Hfq is a bacterial RNA-binding protein that helps small regulatory RNAs pair with messenger RNAs. The site considered here spans several strands, rich in hydrophobic side chains, and their more polar connecting loops.

Target sequence: MSNKGQLLQDPFLNALRKEHVPVSIYLVNGIKLQGNIESFDQYVVLLRNTVTQMVYKHAISTVVPARPVNFHPDAEASS

Starting antibody Fv: VH: QITLKESGPTLVKPTQTLTLTCTFSGFSVSEYGVMVSWIRQPPGKALEWLAIITYSDLKANNPSLKSRLTVTKDTSKNQVVLTMTNMDPVDTATYYCARMEPPILAAYWGQGTLVTVSS VL: DIQMTQSPSSLSTSVGDRVTITCRASQGIGNKLAWYQQKPGKAPKLLIYEASKLQSGVASRFSGSGSGTDFTFTISSLQPEDVATYFCQQHLFVPVTFGQGTKLEIK

Backbone model:
Amino acid sequence: MSNKGQLLQDPFLNALRKEHVPVSIYLVNGIKLQGNIESFDQYVVLLRNTVTQMVYKHAISTVVPARPVNFHPDAEASS
Amino acid sequence: QITLKESGPTLVKPTQTLTLTCTFSGFSVSEYGVMVSWIRQPPGKALEWLAIITYSDLKANNPSLKSRLTVTKDTSKNQVVLTMTNMDPVDTATYYCARMEPPILAAYWGQGTLVTVSS
Amino acid sequence: DIQMTQSPSSLSTSVGDRVTITCRASQGIGNKLAWYQQKPGKAPKLLIYEASKLQSGVASRFSGSGSGTDFTFTISSLQPEDVATYFCQQHLFVPVTFGQGTKLEIK
């Protein structure tokens, strides 16, 4: 009953969302999804391309940005 | 004892907008991790997923229905509302709301409401 | 856009018989396959998730297997109350997709 394994990913996902960085999301079954992160919560990520797809975070193997992003907890406070 | 109940009109004319309400008992739509879907079934045909909304107000719609669908949540009334524009006779179906459980399982269903689209 | 294809579309068999229904996904979905039972005039009922796990309160005569794209649902010994339509669903991601259903009848 532990939901804490995703805490370090939230600043990363938030940076991708805020900077509109295109991403490839690889699922644990090998499916690759591409688009921009529209939003997310503790359980799911919304990925936007021609449609909106909702993916459980636990089904995601890897999130690969198209370009590097800076993310840091303090970066949110300075904007 | 979790229950869901669909309510709304049972007869709609072509081009009109359908509004359906799902009312929940035994849980709150704002509870952590709760997700609710709308799913329809034309008479004698397969289930078709329409839309989903989460406790944190994230949303997704069936892309084959384009922008005809709007799903919203009213936490104070413990309800989820589906709006579907430009109804057509092919949209005649039983409409269900369902509580989805991780990962994306329709574990609890309402009884369904038949909506007929006819002149 | 994962399409789910079931076979057969209908099946008529006798009480006590073993029933087998298949579901194929157009792309690999790991084990994220669910099976539902729908009796006439009723909402669907979740029976199996993650290909082979029984939902709480579901009879042990129901089982499922498979992974990737090919999945099987089995009733080990058909009972009269099992007359229903059975649907598969991928539960890997939204958009949610269902199979077309298999109508099961008793001779």

Numbering runs sequentially along each chain. HC and LC mark the antibody's heavy and light chains, and unmarked residues belong to Hfq. All structures and binding effects are computed, with none measured experimentally.

Initially, the HC meets loop residues Asp41 to Tyr43 and strand residues including Met54 and Tyr56, while the LC reaches Leu27, Asn29, Met54 and Val55. Each round modifies the working design, the best so far, and only improvements are carried forward.

## Round 1: HC 60, LC 93

Substituting HC alanine 60 to asparagine and LC phenylalanine 93 to histidine shifts predicted binding very unfavorably. Previously, the alanine grazes Thr52 and the phenylalanine rests against Val55. The variant cannot be placed reliably, so a penalty for polarity beside Val55 is only an inference.

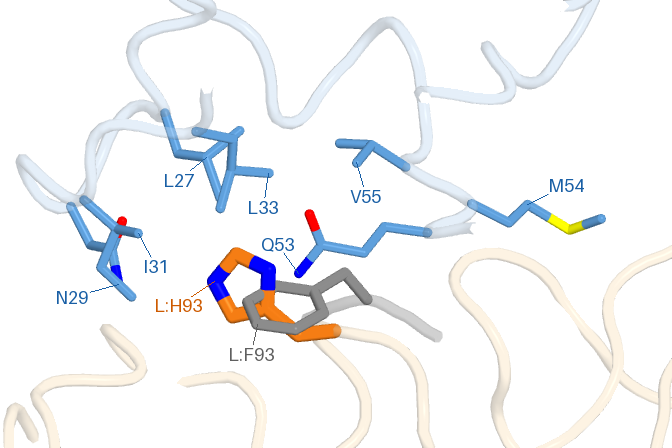
LC phenylalanine 93 (gray, old) to histidine (orange, new), overlaid on the earlier pose near Leu33 and Val55 (blue, target). Dashes in these pictures mark polar contacts in a single prediction; the text follows the consensus of the predictions, so the two can differ.

## Round 2: HC 55 and 102, LC 94

Together, HC tyrosine 55 to arginine, HC proline 102 to valine and LC valine 94 to methionine are predicted to reduce affinity. The original residues contact Asp41, Tyr56 and Met54, respectively, the last also through a backbone hydrogen bond. Without a dependable new structure, the cause remains open.

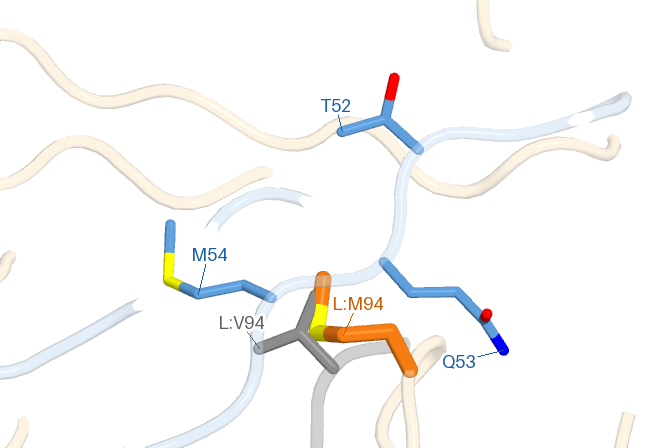
LC valine 94 to methionine, overlaid on the earlier pose near Met54.

## Round 3: HC 103

HC proline 103 to leucine makes modelled binding essentially no different. Proline lies against Tyr56 whereas leucine only brushes it, suggesting that this particular contact contributes little.

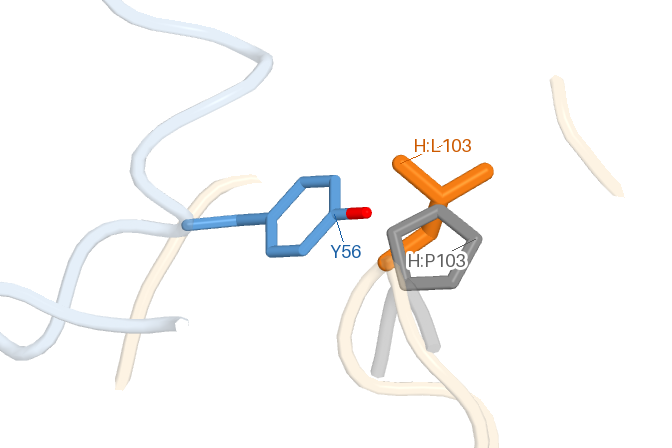
HC proline 103 to leucine beside Tyr56.

## Round 4: HC 59

Predicted affinity is practically unaltered by HC lysine 59 to valine. Lysine skims Leu46, Thr52 and Met54, and valine only Leu46, consistent with a peripheral position.

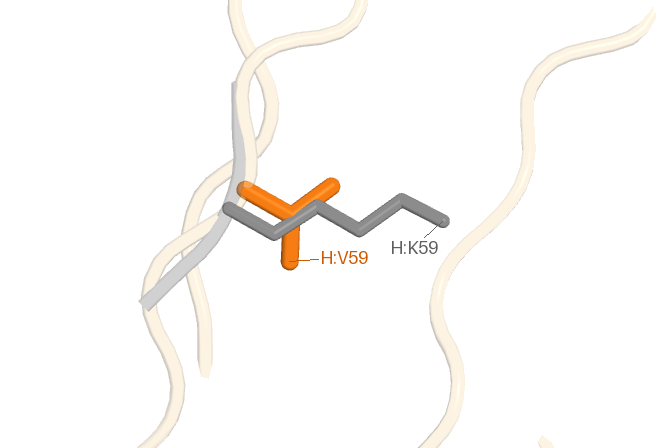
HC lysine 59 to valine, with no target residue close enough to draw.

## Round 5: LC 28 and 92

The variant with LC glycine 28 to threonine and LC leucine 92 to glutamate is expected to bind far worse. Beforehand, the glycine backbone hydrogen-bonds to Asn29 and the leucine meets Leu27. A carboxylate would suit that hydrophobic neighbor poorly, but the new arrangement is uncertain and neither substitution is isolated.

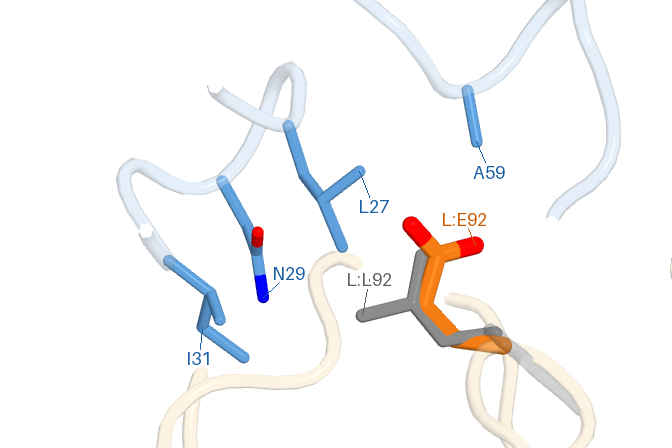
LC leucine 92 to glutamate, overlaid on the earlier pose near Leu27 and Ile31.

## Round 6: HC 104

HC isoleucine 104 to phenylalanine shifts computed binding very favorably and enters the working design. Isoleucine contacts only Tyr56, whereas phenylalanine spans Met54, Val55 and Tyr56. Its broad, nonpolar ring probably covers this strand more completely, shielding more hydrophobic surface from water.

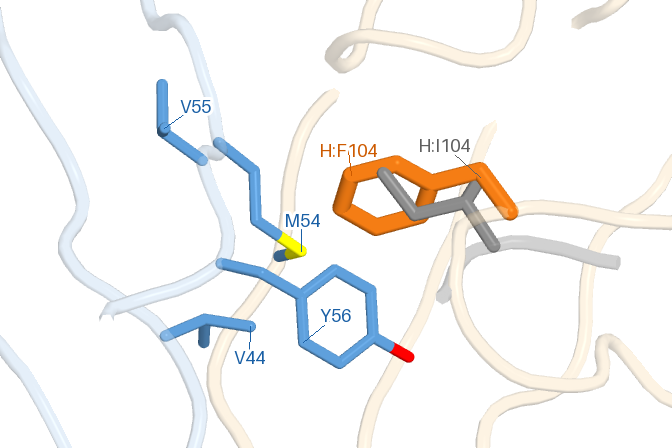
HC isoleucine 104 to phenylalanine beside Met54, Val55 and Tyr56.

## Round 7: HC 104, LC 30 and 95

Combining HC phenylalanine 104 to tyrosine, LC glycine 30 to arginine and LC proline 95 to serine sharply reduces predicted affinity. In the working design, the phenylalanine covers Met54 to Tyr56, the glycine grazes Asn29 and the proline meets Gln53. Burying a hydroxyl or loosening a loop could be costly, but no trustworthy pose distinguishes these possibilities.

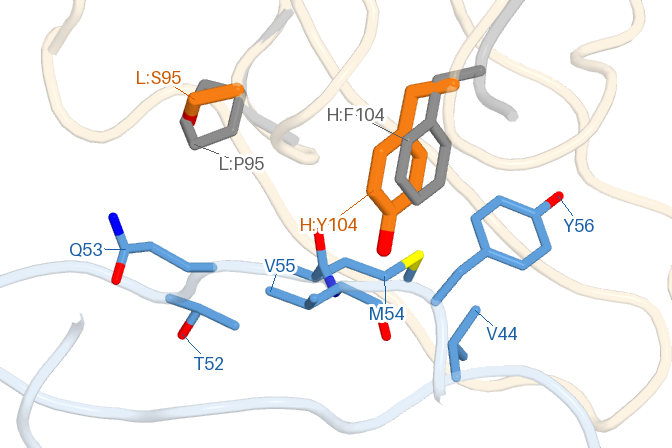
HC phenylalanine 104 to tyrosine and LC proline 95 to serine, overlaid on the earlier pose along Gln53 to Tyr56.

## Round 8: HC 32 and 56, LC 28

HC tyrosine 32 to serine, HC serine 56 to arginine and LC glycine 28 to leucine make predicted binding stronger, and all are carried forward. HC Ser32 hydrogen-bonds to Tyr43, replacing a bond to Gln42 and packing against both. HC Arg56 touches Asp41 without serine's hydrogen bond, while LC Leu28 brushes Ile31 but no longer Asn29. Nearby, HC Thr54 gains a hydrogen bond to Asp41 and HC Leu58 reaches Ser39. The benefit may lie in this collective rearrangement.

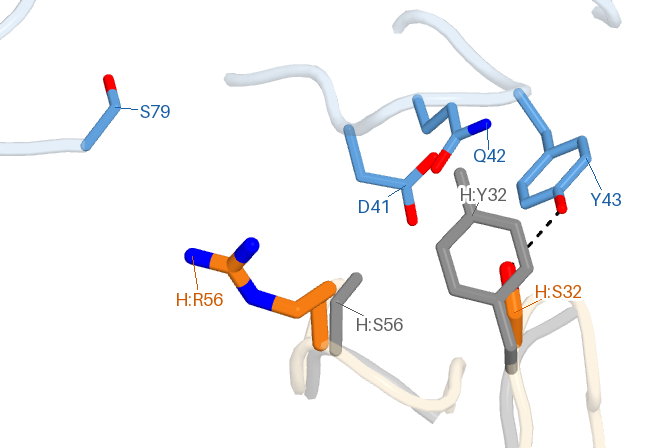
HC tyrosine 32 to serine and HC serine 56 to arginine beside Asp41, Gln42 and Tyr43.

## Round 9: HC 35 and 102, LC 28

Computed affinity is compromised by HC methionine 35 to leucine, HC proline 102 to isoleucine and LC leucine 28 to isoleucine. Methionine bridges Val44, Met54 and Tyr56, but the shorter, branched leucine scarcely reaches Met54. That loss may outweigh new contacts from HC Ile102 to Tyr43 and HC Phe104 to Val44. LC 28 still only skims Ile31.

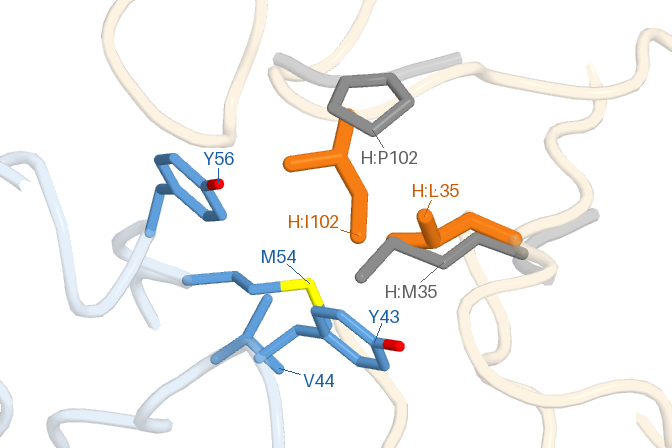
HC methionine 35 to leucine and HC proline 102 to isoleucine near Tyr43, Val44, Met54 and Tyr56.

## Round 10: HC 55

The HC tyrosine 55 to isoleucine variant is predicted to bind far worse. Tyrosine lies against Tyr43, whereas isoleucine merely grazes Asp41. Contact between the aromatic side chains appears important, and a new hydrogen bond from HC Ser32 to Gln42 does not compensate.

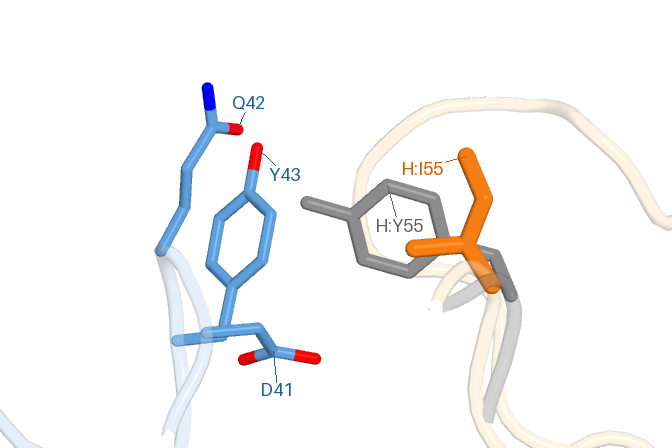
HC tyrosine 55 to isoleucine beside Asp41 and Tyr43.

## Round 11: HC 32 and 102, LC 28

Introducing HC serine 32 to lysine, HC proline 102 to tyrosine and LC leucine 28 to glycine leaves modelled binding about where it was. Lysine trades the Tyr43 hydrogen bond for packing, tyrosine keeps Tyr56 and adds His58, and glycine retains faint contact with Ile31. These positions may be tolerant, or their effects may cancel.

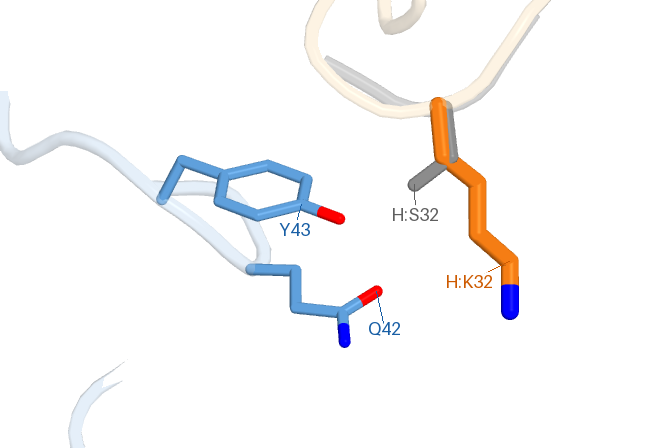
HC serine 32 to lysine beside Gln42 and Tyr43.

## Round 12: HC 55, 58 and 59

HC tyrosine 55 to arginine, HC leucine 58 to phenylalanine and HC lysine 59 to tyrosine greatly reduce expected affinity. Arginine loses Tyr43 and finds no stable partner. Phenylalanine preserves leucine's contacts with Ser39, Phe40, Asp41 and Leu46, and HC 59 stays peripheral. By analogy with round 10, the missing HC Tyr55 ring is the likeliest cause.

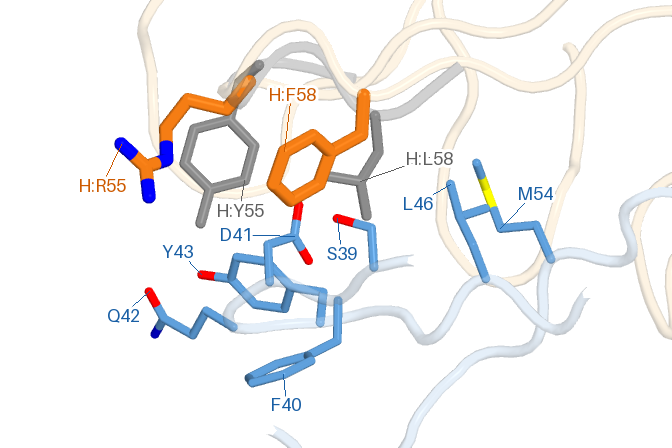
HC leucine 58 to phenylalanine and HC tyrosine 55 to arginine near Phe40, Asp41, Tyr43 and Leu46.

## Round 13: HC 54, LC 29

HC threonine 54 to serine with LC isoleucine 29 to valine makes little difference to predicted binding. Serine keeps the Asp41 hydrogen bond but loses Met54, and HC Met35 loses Tyr56, so both contacts seem dispensable here. Valine adds a glancing contact with Ile31 to that with Asn29.

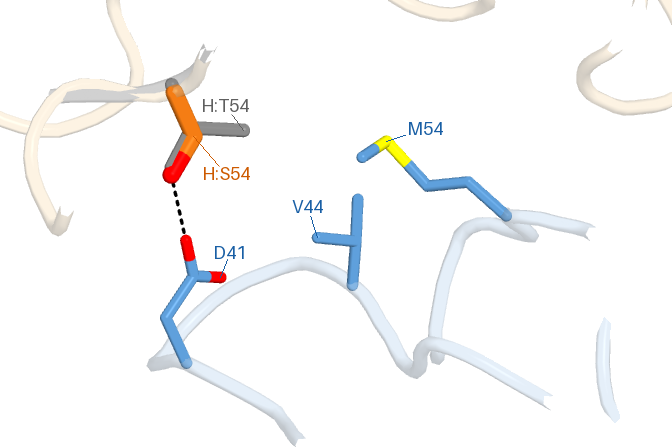
HC threonine 54 to serine near Asp41 and Met54.

## Round 14: HC 52 and 104, LC 29

Modelled affinity is severely compromised by HC isoleucine 52 to leucine, HC phenylalanine 104 to leucine and LC isoleucine 29 to threonine. HC Leu52 still meets Met54, but HC Leu104 retains only Tyr56 and LC Thr29 has no lasting contact. The antibody shifts: HC Met35 loses Val44 and Tyr56, HC Ser32 switches from Tyr43 to Gln42, and HC Leu58 and HC Ala60 gain Val44 and Met54, respectively. Poorer strand coverage at HC 104 plausibly contributes.

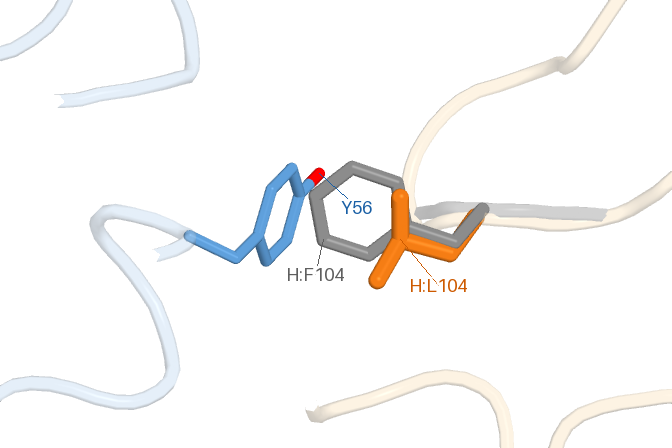
HC phenylalanine 104 to leucine beside Tyr56, with the old binder overlaid on the new pose.

## Round 15: HC 55 and 104

The variant pairing HC tyrosine 55 to arginine with HC phenylalanine 104 to tyrosine is computed to bind far worse. The original rings engage Tyr43 and the Met54 to Tyr56 strand. Either interaction could suffer, but no reliable structure shows which.

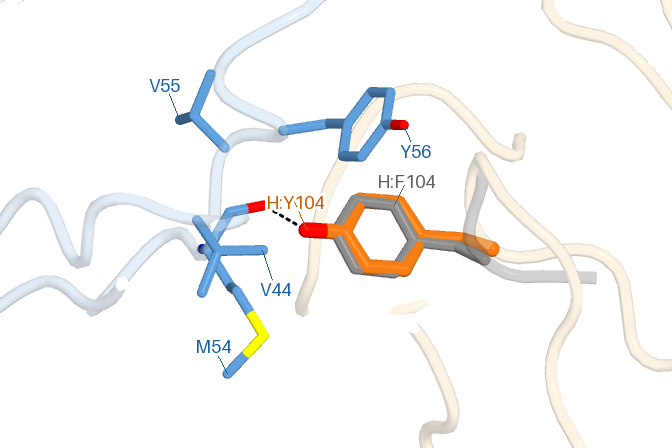
HC phenylalanine 104 to tyrosine near Val44, Met54 and Tyr56.

## Round 16: HC 55 and 60, LC 93

HC tyrosine 55 to isoleucine, HC alanine 60 to glutamine and LC phenylalanine 93 to histidine shift predicted binding very unfavorably. The original residues meet Tyr43, Thr52 and Val55, respectively, and the variant's placement is unresolved. Given round 10, the isoleucine alone could explain the loss.

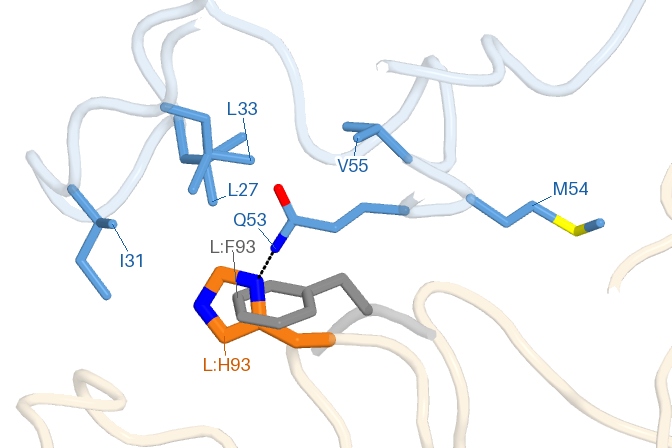
LC phenylalanine 93 to histidine near Leu33 and Val55.

## Round 17: HC 56, LC 93

HC arginine 56 to serine and LC phenylalanine 93 to isoleucine enhance predicted affinity, and both join the working design. Serine restores its Asp41 hydrogen bond, while isoleucine adds Leu33 and Gln53 to the Val55 contact. Either gain may help offset the loss of the HC Thr54 bond to Asp41, and of packing by HC Ile52 against Met54 and HC Leu58 against Ser39.

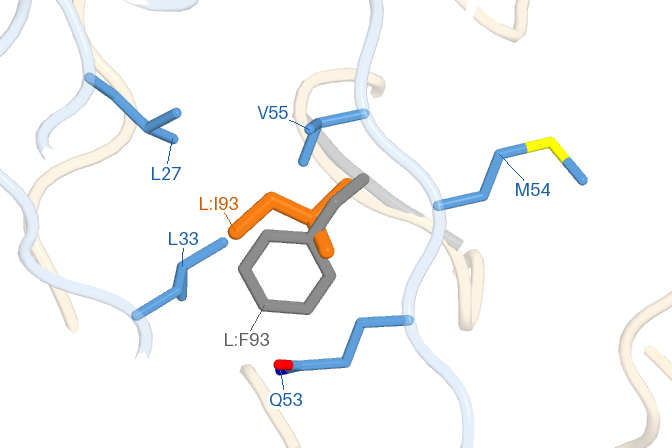
LC phenylalanine 93 to isoleucine among Leu33, Gln53 and Val55.

## Round 18: LC 93

LC isoleucine 93 to leucine makes no appreciable difference to computed binding. Leucine keeps Leu33 and Val55 but loses Gln53, suggesting that the hydrophobic partners matter more.

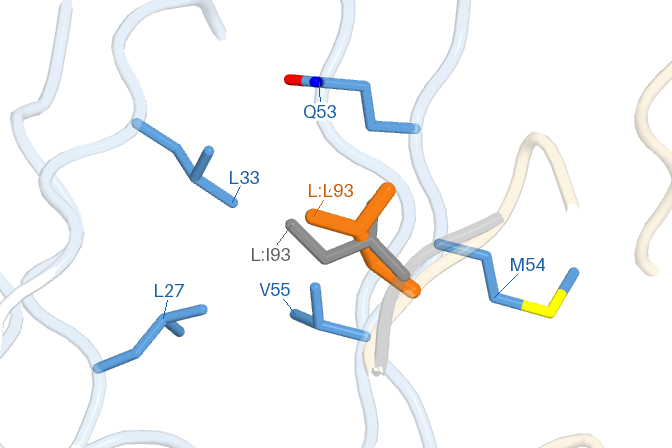
LC isoleucine 93 to leucine among Leu33, Gln53 and Val55.

## What the predictions favor

The round 17 design ranks highest, with predicted binding far better than the start, from which it differs by HC Ser32, HC Phe104, LC Leu28 and LC Ile93.

Final sequence: VH: QITLKESGPTLVKPTQTLTLTCTFSGFSVSESGVMVSWIRQPPGKALEWLAIITYSDLKANNPSLKSRLTVTKDTSKNQVVLTMTNMDPVDTATYYCARMEPPFLAAYWGQGTLVTVSS VL: DIQMTQSPSSLSTSVGDRVTITCRASQLIGNKLAWYQQKPGKAPKLLIYEASKLQSGVASRFSGSGSGTDFTFTISSLQPEDVATYFCQQHLIVPVTFGQGTKLEIK

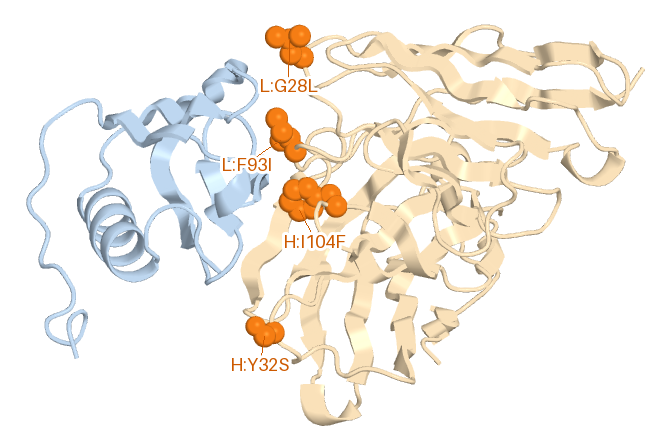
The final complex, with Hfq pale blue, the antibody pale orange and side chains differing from the start as orange spheres.

In this confidently modelled interface, the clearest preferences are for two aromatic residues: HC Phe104 across Met54 to Tyr56, and HC Tyr55 against Tyr43. With less certainty, the predictions favor a long, flexible methionine at HC 35, an aliphatic side chain at LC 93 beside Leu33 and Val55, and a small hydrogen-bond donor at HC 56 facing Asp41. LC Val94 pairs with the Met54 backbone, and LC Leu92 covers Leu27.

The predictions disfavor aliphatic replacements for either key ring. On the evidence of combined substitutions only, they also argue against arginine at HC 55, tyrosine at HC 104, and polar or charged side chains at LC 92 and LC 93, which face Hfq's hydrophobic strands.